Substitutions in a nanobody modelled against a bacterial anti-sigma factor antagonist

The starting design was a 124-residue nanobody (VHH), modelled against a helical surface of a bacterial anti-sigma factor antagonist. All structures and effects on binding were computed, not measured.

Target sequence: MKIKTQEYDELTVVELQGEMTSDFTEMLRNTLENVVSKRKPGIILDMSQVAFVDSKGLELLLWARDYSNENSCAFKVAGLTENCEKILEITGLYKEFDKYAELSQAVRSMA

Starting nanobody: QVQLVESGGGLVQAGGSLTLSCVASGRTISRYAYGWFRQAPGKEREFVAAITRYLGLTNYADSVKGRFTISRDDAKNTVYLQMNSLKPEETAVYYCAAGYFPPDDSDGDNYDYWGQGTQVTVSS

This is the structural model for those sequences.
């Protein structure tokens, strides 16, 4: 599991690669705390390379949303794979996130 | 600042049941995951059960699976541990713990707030 960040003047793109499980928790938590500390208006999670999310991964996504919003940082998700999108639908969490099919759409929404 | 107060401990015969309660007070009680830990005399503190903040996902030590149940009622600011089929080796002080987002919910070092503990004694 890998995380890469790309910093822009008004937002940070956080690119996730692998499976979103409990093993990812500490790495993503640390990344988001660092990104939020820069006080930019938005964060976009690029999940286009995330093939799977388990129940611990869902807990992490909910935390990330609330942590960002509590710090006045908009939280958006881009590029959900078919499998992850289905998981959000069957767990009843689909409407809990501000989602975009592609990263470019999420970036334009920050304008 | 979260304060935790455990109750419901006591003396029970082997095979019996007890329900422990942990009343939480302070800022934003619902923002925490909770765990139960126990420490027997002369032994290290060990993990018993945990419950997560958002989805209420539970985790149990292998020794208690199927007999113990952790639950939370955020409206009452209370975490419960239902203990069934108690064994004498489960005699210990039981502690409630709270953590904002523990990376490993079975590791006590990931919990920030602890109660004073409640004694459970299981007689043979």
């Amino acid at each position: 599991m890998k995380i890469k960040t790309q910093e822009y003047d008004e937002l940070t793109v956080v690119e996730l690669q692998g499976e979103m499980t409990s093993d990812f928790t500490e790495m993503l938590r640390n990344t988001l705390e660092n990104v939020v500390s820069k006080r930019k208006p938005g964060i976009i999670l690029d999940m286009s390379q995330v093939a799977f999310v388990d129940s611990k991964g869902l807990e992490l996504l909910l935390w990330a949303r609330d942590y960002s919003n509590e710090n006045s940082c908009a939280f958006k998700v881009a590029g959900l794979t078919e499998n992850c999108e289905k998981i959000l639908e069957i767990t009843g969490l689909y409407k809990e996130f501000d989602k975009y099919a592609e990263l470019s759409q999420a970036v334009r929404s920050m304008a | 600042q979260v304060q935790l107060v455990e109750s419901g401990g006591g003396l029970v015969q082997a095979g019996g049941s007890l329900t422990l309660s942990c009343v939480a007070s302070g800022r934003t009680i619902s923002r925490y995951a909770y765990g139960w830990f126990r420490q027997a005399p002369g032994k290290e503190r060990e993990f018993v059960a945990a419950i997560t903040r958002y989805l209420g996902l539970t985790n149990y030590a292998d020794s208690v699976k199927g007999r113990f149940t952790i639950s939370r009622d955020d409206a009452k600011n209370t975490v419960y541990l239902q203990m069934n089929s108690l064994k004498p080796e489960e005699t210990a002080v039981y502690y409630c713990a709270a953590g904002y987002f523990p990376p490993d919910d079975s590791d006590g070092d990931n919990y920030d707030y602890w109660g004073q503990g409640t004694q459970v004694t299981v007689s043979s």

Numbering is sequential along each chain rather than by an antibody scheme, and residues are the nanobody's unless assigned to the target. In CDR2, Thr52, Arg53, Tyr54 and Leu55 converged on target Glu59, and Leu57 lay against target Ser55 and Lys56. In CDR3, Tyr100 and Phe101 rested on target Trp63. Salt bridges joined Arg31 (CDR1) to target Glu70, Arg53 to target Asp66 and Glu70, and Asp105 to target Lys56. Each variant was built on and compared with the best design so far, termed the template.

1. With p.Gly56Leu+p.Leu57Ile+p.Phe101Trp, predicted affinity was essentially unchanged. Leu56 only grazed target Glu59, and Ile57 kept leucine's contacts with target Ser55 and Lys56. Phe101 had packed against target Thr25, Leu60 and Trp63; the larger tryptophan gave up Thr25 but added packing with target Arg29 and Glu59. The starting design remained the template.

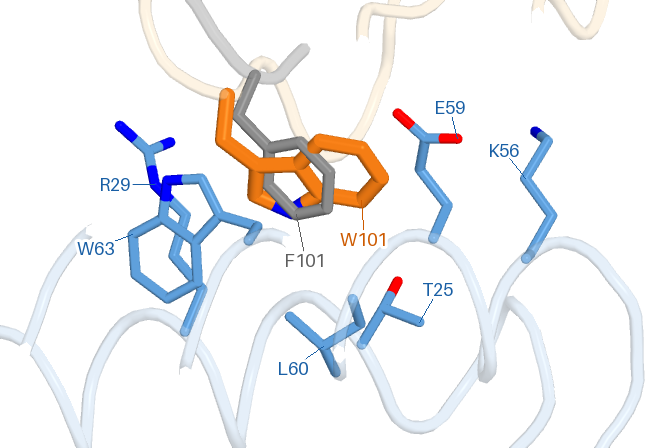
The p.Phe101Trp site with target Thr25, Arg29, Leu60 and Trp63, showing the old side chain in gray, the new one in orange and target residues in blue. Each close-up shows one of several predicted models, with close polar atoms joined by dashes; the discussion ignores those that don't recur across predictions.

2. The combination p.Tyr54Gly+p.Tyr100Asn+p.Phe101Pro was predicted to destabilize the complex severely. No reliable pose emerged. All three original rings had touched target Trp63, and Tyr54 had also hydrogen-bonded to target Glu59 and Asp66. Removing so much aromatic surface probably left the tryptophan without adequate partners.

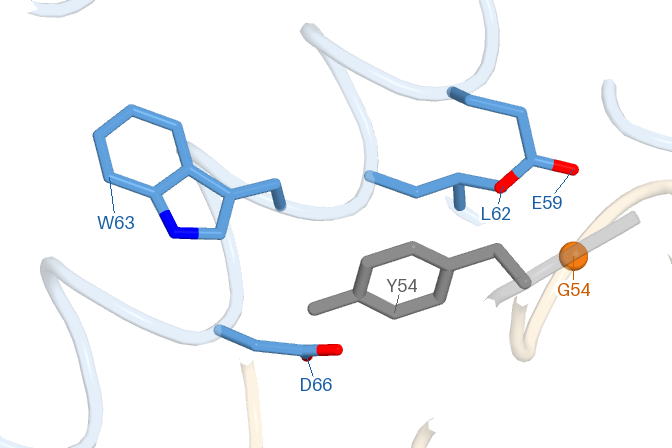
The p.Tyr54Gly site with target Glu59, Leu62, Trp63 and Asp66.

3. Variant p.Tyr54His+p.Leu57Tyr+p.Phe101Arg came out far behind in the prediction and could not be placed with confidence. Histidine may have been too short to reproduce the Tyr54 bond to target Asp66, while arginine brought charge to a site bordered by target Leu60 and Trp63. Neither effect could be separated from the added bulk at position 57.

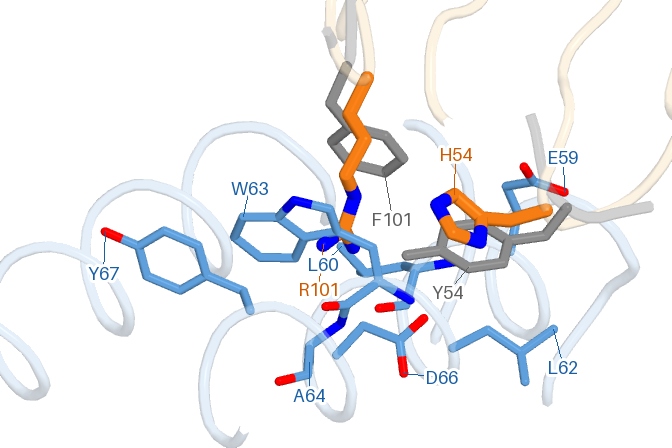
The p.Phe101Arg and p.Tyr54His side chains, laid onto the template's pose, with target Glu59, Leu60, Trp63 and Asp66.

4. After p.Thr52Asn+p.Leu55Met+p.Leu57Glu, the modelled interface deteriorated sharply, leaving no dependable arrangement. Thr52 had hydrogen-bonded to target Glu59, and Leu55 had nestled against target Leu58, Glu59 and Leu62. Altering both while introducing an acid near that glutamate plausibly upset the fit of CDR2.

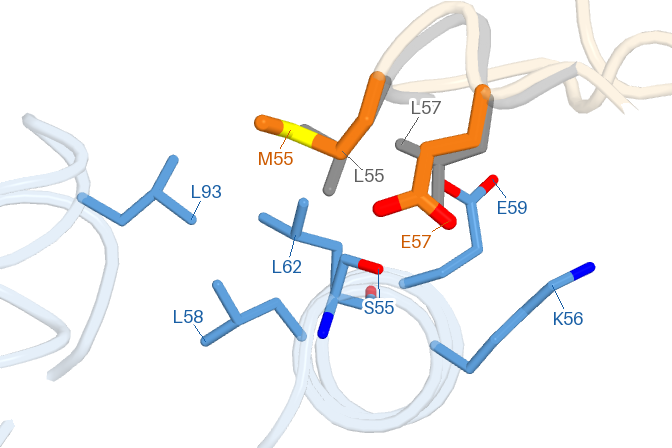
The p.Leu55Met and p.Leu57Glu side chains, superposed on the template's pose, with target Ser55, Lys56, Leu58, Glu59 and Leu62.

5. Predicted affinity was much lower for p.Arg31His+p.Thr52Ile+p.Leu57Phe. Its position on the target was uncertain. Isoleucine lacked the hydroxyl that Thr52 could offer target Glu59, histidine was a poor substitute in the salt bridge to target Glu70, and phenylalanine may have crowded target Ser55 and Lys56.

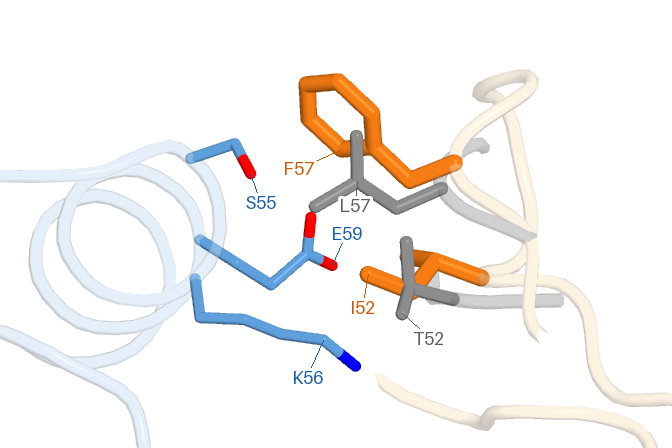
The p.Leu57Phe and p.Thr52Ile side chains, placed in the template's pose, with target Ser55, Lys56 and Glu59.

6. The set p.Leu57Arg+p.Tyr100Trp+p.Phe101Met was predicted to diminish binding greatly. No credible pose was obtained. Arginine placed a positive charge near target Lys56, and both rings that CDR3 had set against target Trp63 were replaced, one by a bulkier ring and one by a flexible chain. Any of these could have contributed.

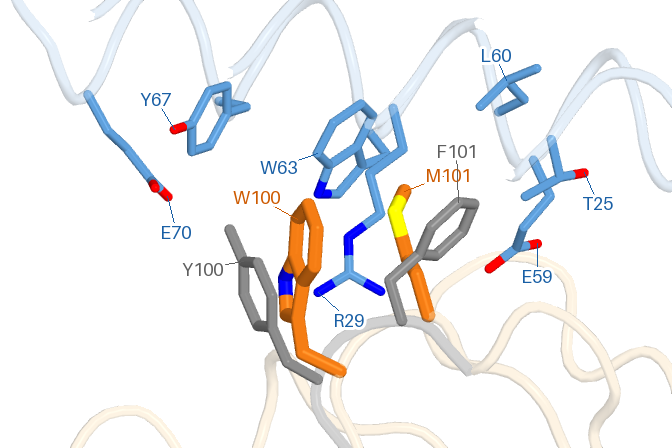
The p.Phe101Met and p.Tyr100Trp side chains, laid onto the template's pose, with target Arg29, Leu60, Trp63 and Tyr67.

7. The pair p.Thr28Ser+p.Phe101Trp came out behind in the prediction. Position 28 in CDR1 made no lasting contact as either residue. Trp101 packed only against target Arg29 and Trp63, losing the Phe101 contacts with target Thr25 and Leu60 and the backbone hydrogen bond to Arg29. A larger ring thus did not guarantee a better fit.

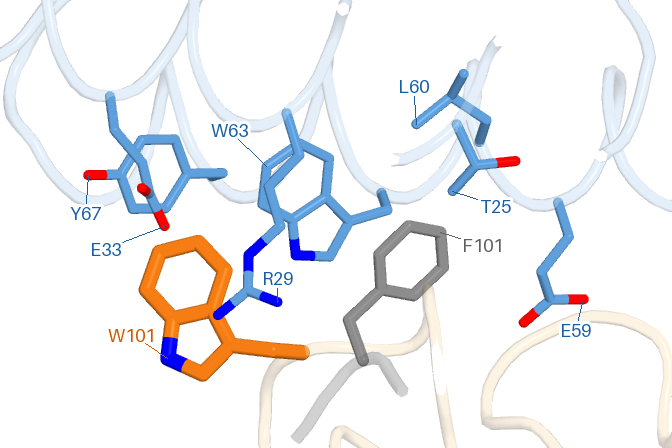
The p.Phe101Trp site with target Thr25, Arg29, Leu60 and Trp63.

8. With p.Phe101Trp+p.Pro103Gly, the modelled interface improved. Trp101 moved away from the phenylalanine's partners Thr25 and Leu60 on the target, lying instead against target Arg29, Glu33, Trp63 and Tyr67. Pro102 took over the packing on target Thr25 and the backbone bond to Arg29, and Tyr100 gained a backbone bond to target Trp63, although CDR2 lost some contacts. Position 103 scarcely touched the target before or after, so glycine's flexibility probably allowed CDR3 to reseat. This variant became the template.

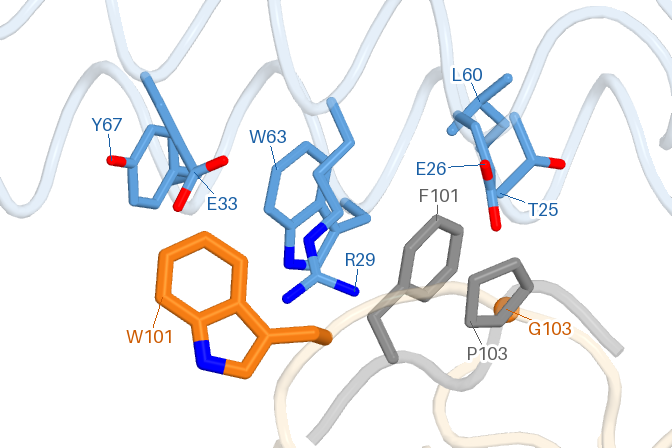
The p.Phe101Trp and p.Pro103Gly sites with target Thr25, Arg29, Glu33, Trp63 and Tyr67.

9. Variant p.Arg53Lys+p.Gly56Asn+p.Gly103Asp was predicted to destabilize the complex strongly. It had no well-defined pose. All three original residues touched the target only lightly in this template, so lost contacts did not explain the result. Replacing two glycines may have restricted the loops' shapes.

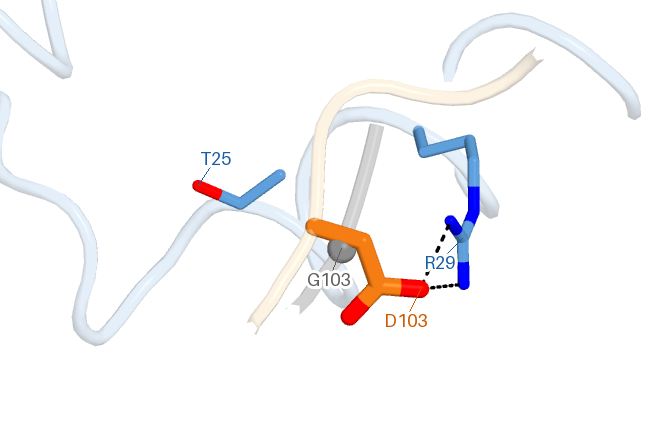
The p.Gly103Asp site with target Thr25 and Arg29.

10. For p.Ala33Ser+p.Trp101Phe+p.Gly108Ala, the prediction was level with the template, which was retained. Positions 33 and 108 stayed clear of the target, and CDR2 recovered the contacts lost in variant 8. Phe101 reached the same target residues as tryptophan had: Arg29, Glu33, Trp63 and Tyr67. This suggested that either ring served, and that the earlier gain owed more to Gly103.

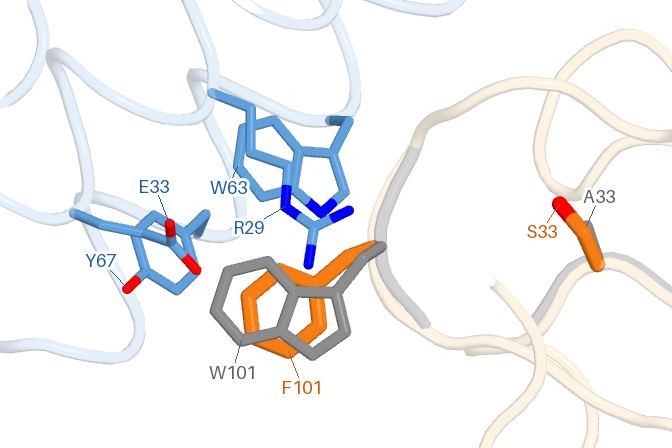
The p.Trp101Phe and p.Ala33Ser sites with target Arg29, Glu33, Trp63 and Tyr67.

11. The combination p.Leu57Ile+p.Asn59Asp+p.Gly108Ala was predicted to boost binding. Leu57 had been lying against target Ser55 and Glu59, whereas Ile57 met Ser55 and Lys56. Arg53 regained its backbone bond to target Glu59, and Leu55 exchanged packing on Glu59 for target Leu58. Positions 59 and 108 made no persistent contact. Variant 10 had recovered similar contacts without benefit, so the source of the gain was unclear. All three substitutions entered the template.

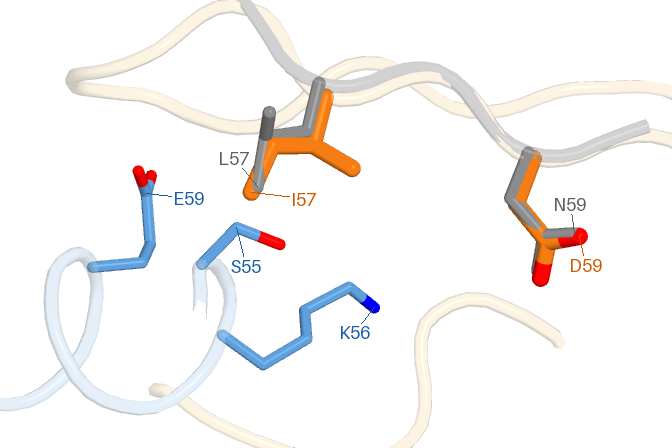
The p.Leu57Ile and p.Asn59Asp sites with target Ser55, Lys56 and Glu59.

12. Predicted affinity was lower with p.Ile57Glu+p.Asp105Tyr+p.Asn110Ile. Glu57 hydrogen-bonded to target Ser55 but surrendered the isoleucine's packing, and neighbouring Leu55 slipped off target Leu58 and Leu62. Tyr105 lost the salt bridge to target Lys56, while position 110 still only brushed target Arg29. The new polar contact apparently did not compensate for these losses.

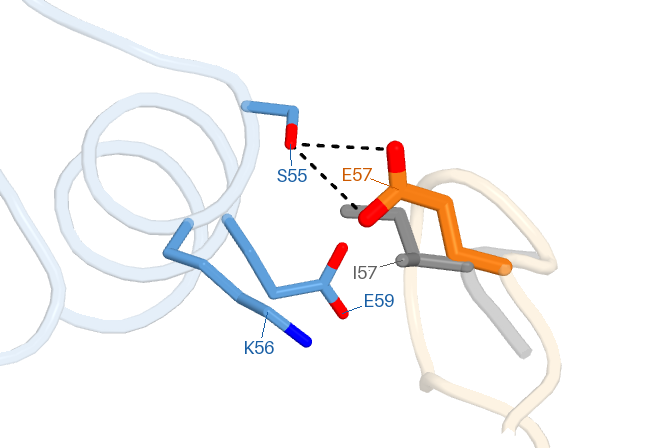
The p.Ile57Glu site with target Ser55, Lys56 and Glu59.

13. Variant p.Arg31Ile+p.Arg53Asn+p.Gly103Leu fell far behind in the prediction, and no trustworthy pose was found. In the template, Arg31 paired with target Glu70 and Arg53 with target Asp66 and Glu70. Removing both charges probably left this acidic patch unmatched, and leucine may also have stiffened or crowded CDR3.

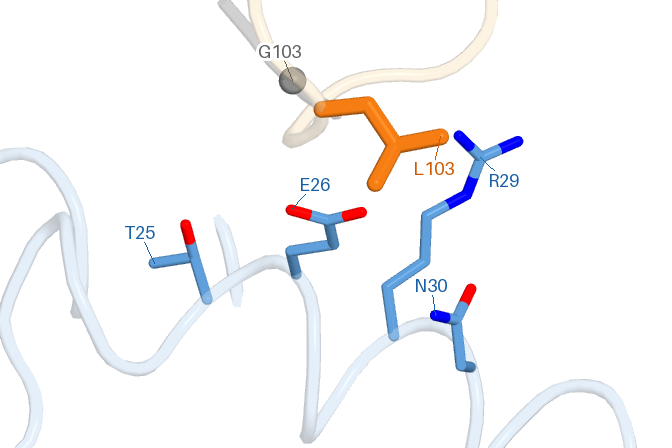
The p.Gly103Leu site with target Thr25, Glu26, Arg29 and Asn30.

14. The modelled interface deteriorated severely with p.Arg31Asp+p.Thr52Val+p.Tyr54Asn. The nanobody could not be positioned reliably. Aspartate put a like charge near target Glu70, and valine kept threonine's shape without its hydroxyl for target Glu59. Asparagine was probably too small to replace Tyr54, which had covered target Leu62 and Trp63 and bonded to target Asp66 and the Leu62 backbone.

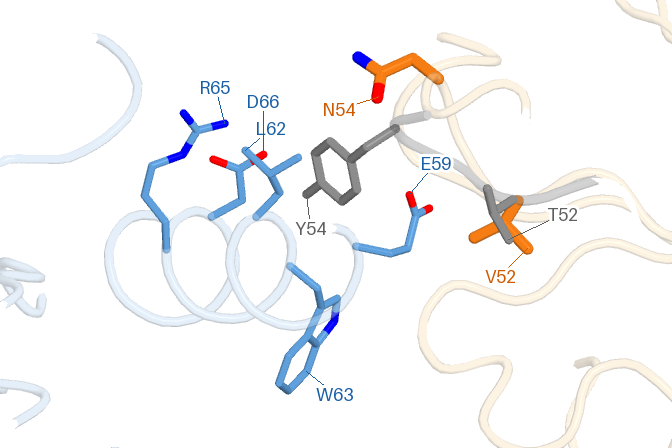
The p.Tyr54Asn and p.Thr52Val side chains, superposed on the template's pose, with target Glu59, Leu62, Trp63 and Asp66.

15. The pair p.Thr28Ser+p.Arg31Ser left predicted affinity about the same, and the template was kept. Ser28 made no contact, and Ser31 abandoned the salt bridge to target Glu70. That bridge therefore appeared dispensable, perhaps because Arg53 also served the acidic patch. The losses in variants 5, 13 and 14 were unlikely to reflect its removal alone.

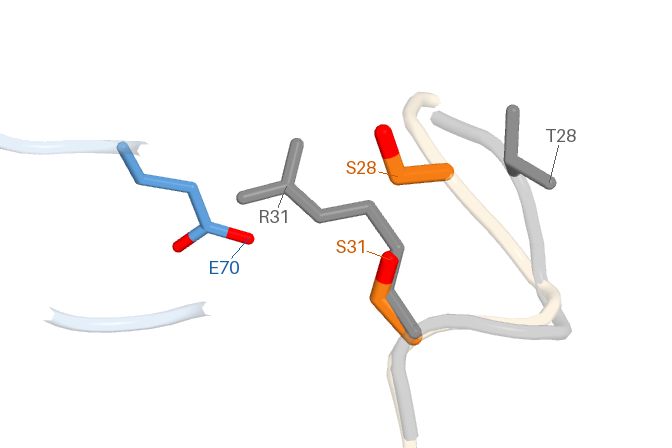
The p.Arg31Ser and p.Thr28Ser sites with target Glu70.

16. The set p.Thr28Ser+p.Tyr34Met+p.Gly56Leu was predicted to stabilize the complex, and it became the template. Positions 28 and 34 had no steady contact before or after, and Leu56 added only a glancing touch on target Glu59. The contacts did not account for the gain. An indirect effect on loop support was possible, but no substitution could be credited individually.

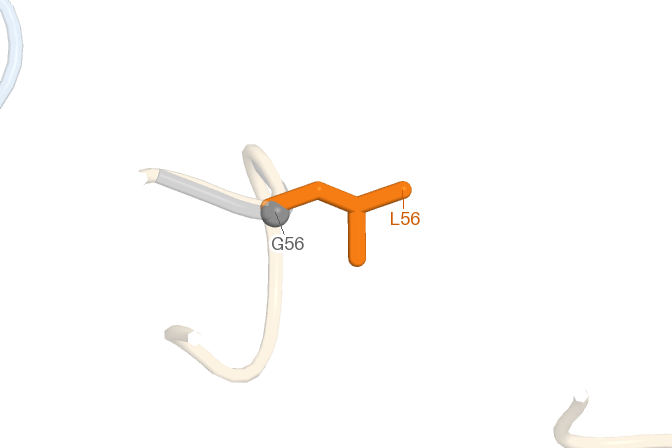
The p.Gly56Leu site, with no target residue close enough to be drawn.

17. Variant p.Arg31Lys+p.Pro102Met+p.Asn110Ser was predicted to diminish binding and was not carried forward. Lys31 preserved the salt bridge to target Glu70, and Ser110 lost only a faint contact with target Arg29. Like proline, Met102 packed against target Thr25, Leu60 and Trp63, but it also reached target Glu59 and met Arg29 through a backbone bond instead of packing. With coverage so similar, the cost may have lain in losing proline's rigidity.

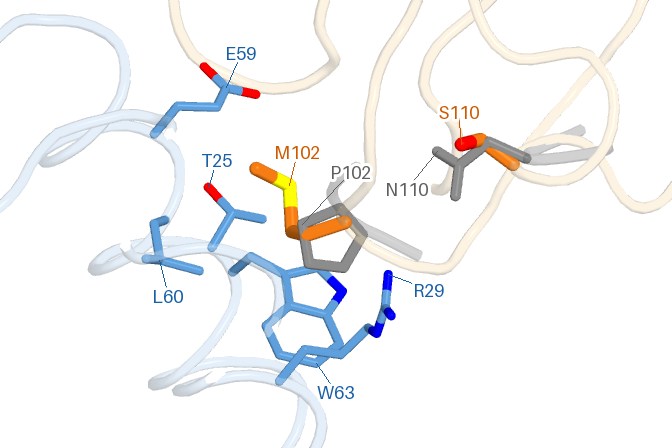
The p.Pro102Met and p.Asn110Ser sites with target Thr25, Arg29, Leu60 and Trp63.

The best design was variant 16, p.Thr28Ser+p.Tyr34Met+p.Gly56Leu+p.Leu57Ile+p.Asn59Asp+p.Phe101Trp+p.Pro103Gly+p.Gly108Ala relative to the start. It came out far ahead of the starting design in the prediction, with a confidently modelled interface.

Final nanobody: QVQLVESGGGLVQAGGSLTLSCVASGRSISRYAMGWFRQAPGKEREFVAAITRYLLITDYADSVKGRFTISRDDAKNTVYLQMNSLKPEETAVYYCAAGYWPGDDSDADNYDYWGQGTQVTVSS

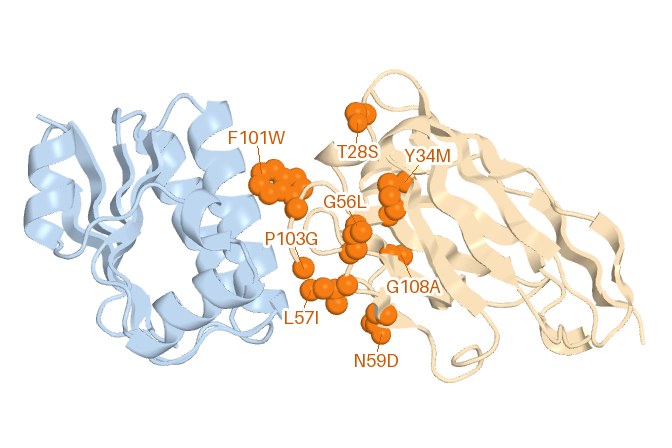
The final complex, with the target in pale blue, the nanobody in pale orange and side chains differing from the start as orange spheres.

Overall, the predictions favored a binder that surrounded target Trp63 with rings and supplied hydrogen bonds to target Glu59. In CDR2, this meant the Thr52 hydroxyl and the backbone of residues 53 to 55 facing Glu59, with Tyr54 spanning target Leu62, Trp63 and Asp66. Branched aliphatic residues suited position 55, against target Leu58, Leu62 and Leu93, and position 57, against target Ser55 and Lys56. In CDR3, the favored arrangement was Tyr100 reaching target Trp63, Tyr67 and Glu70, tryptophan or phenylalanine at 101, Pro102 over target Thr25 and Leu60, and a flexible Gly103. Arg53 and Asp105 matched the charges of target Asp66 and Lys56, whereas Arg31 could give way to serine.

The predictions disfavored variants that replaced Thr52, Arg53 or Tyr54, put a charged or aromatic residue at 57, removed the aromatic ring at 101, exchanged Pro102 or Asp105, or put aspartate or leucine at 103. Because those substitutions always came with others, they marked changes to avoid provisionally rather than established individual causes.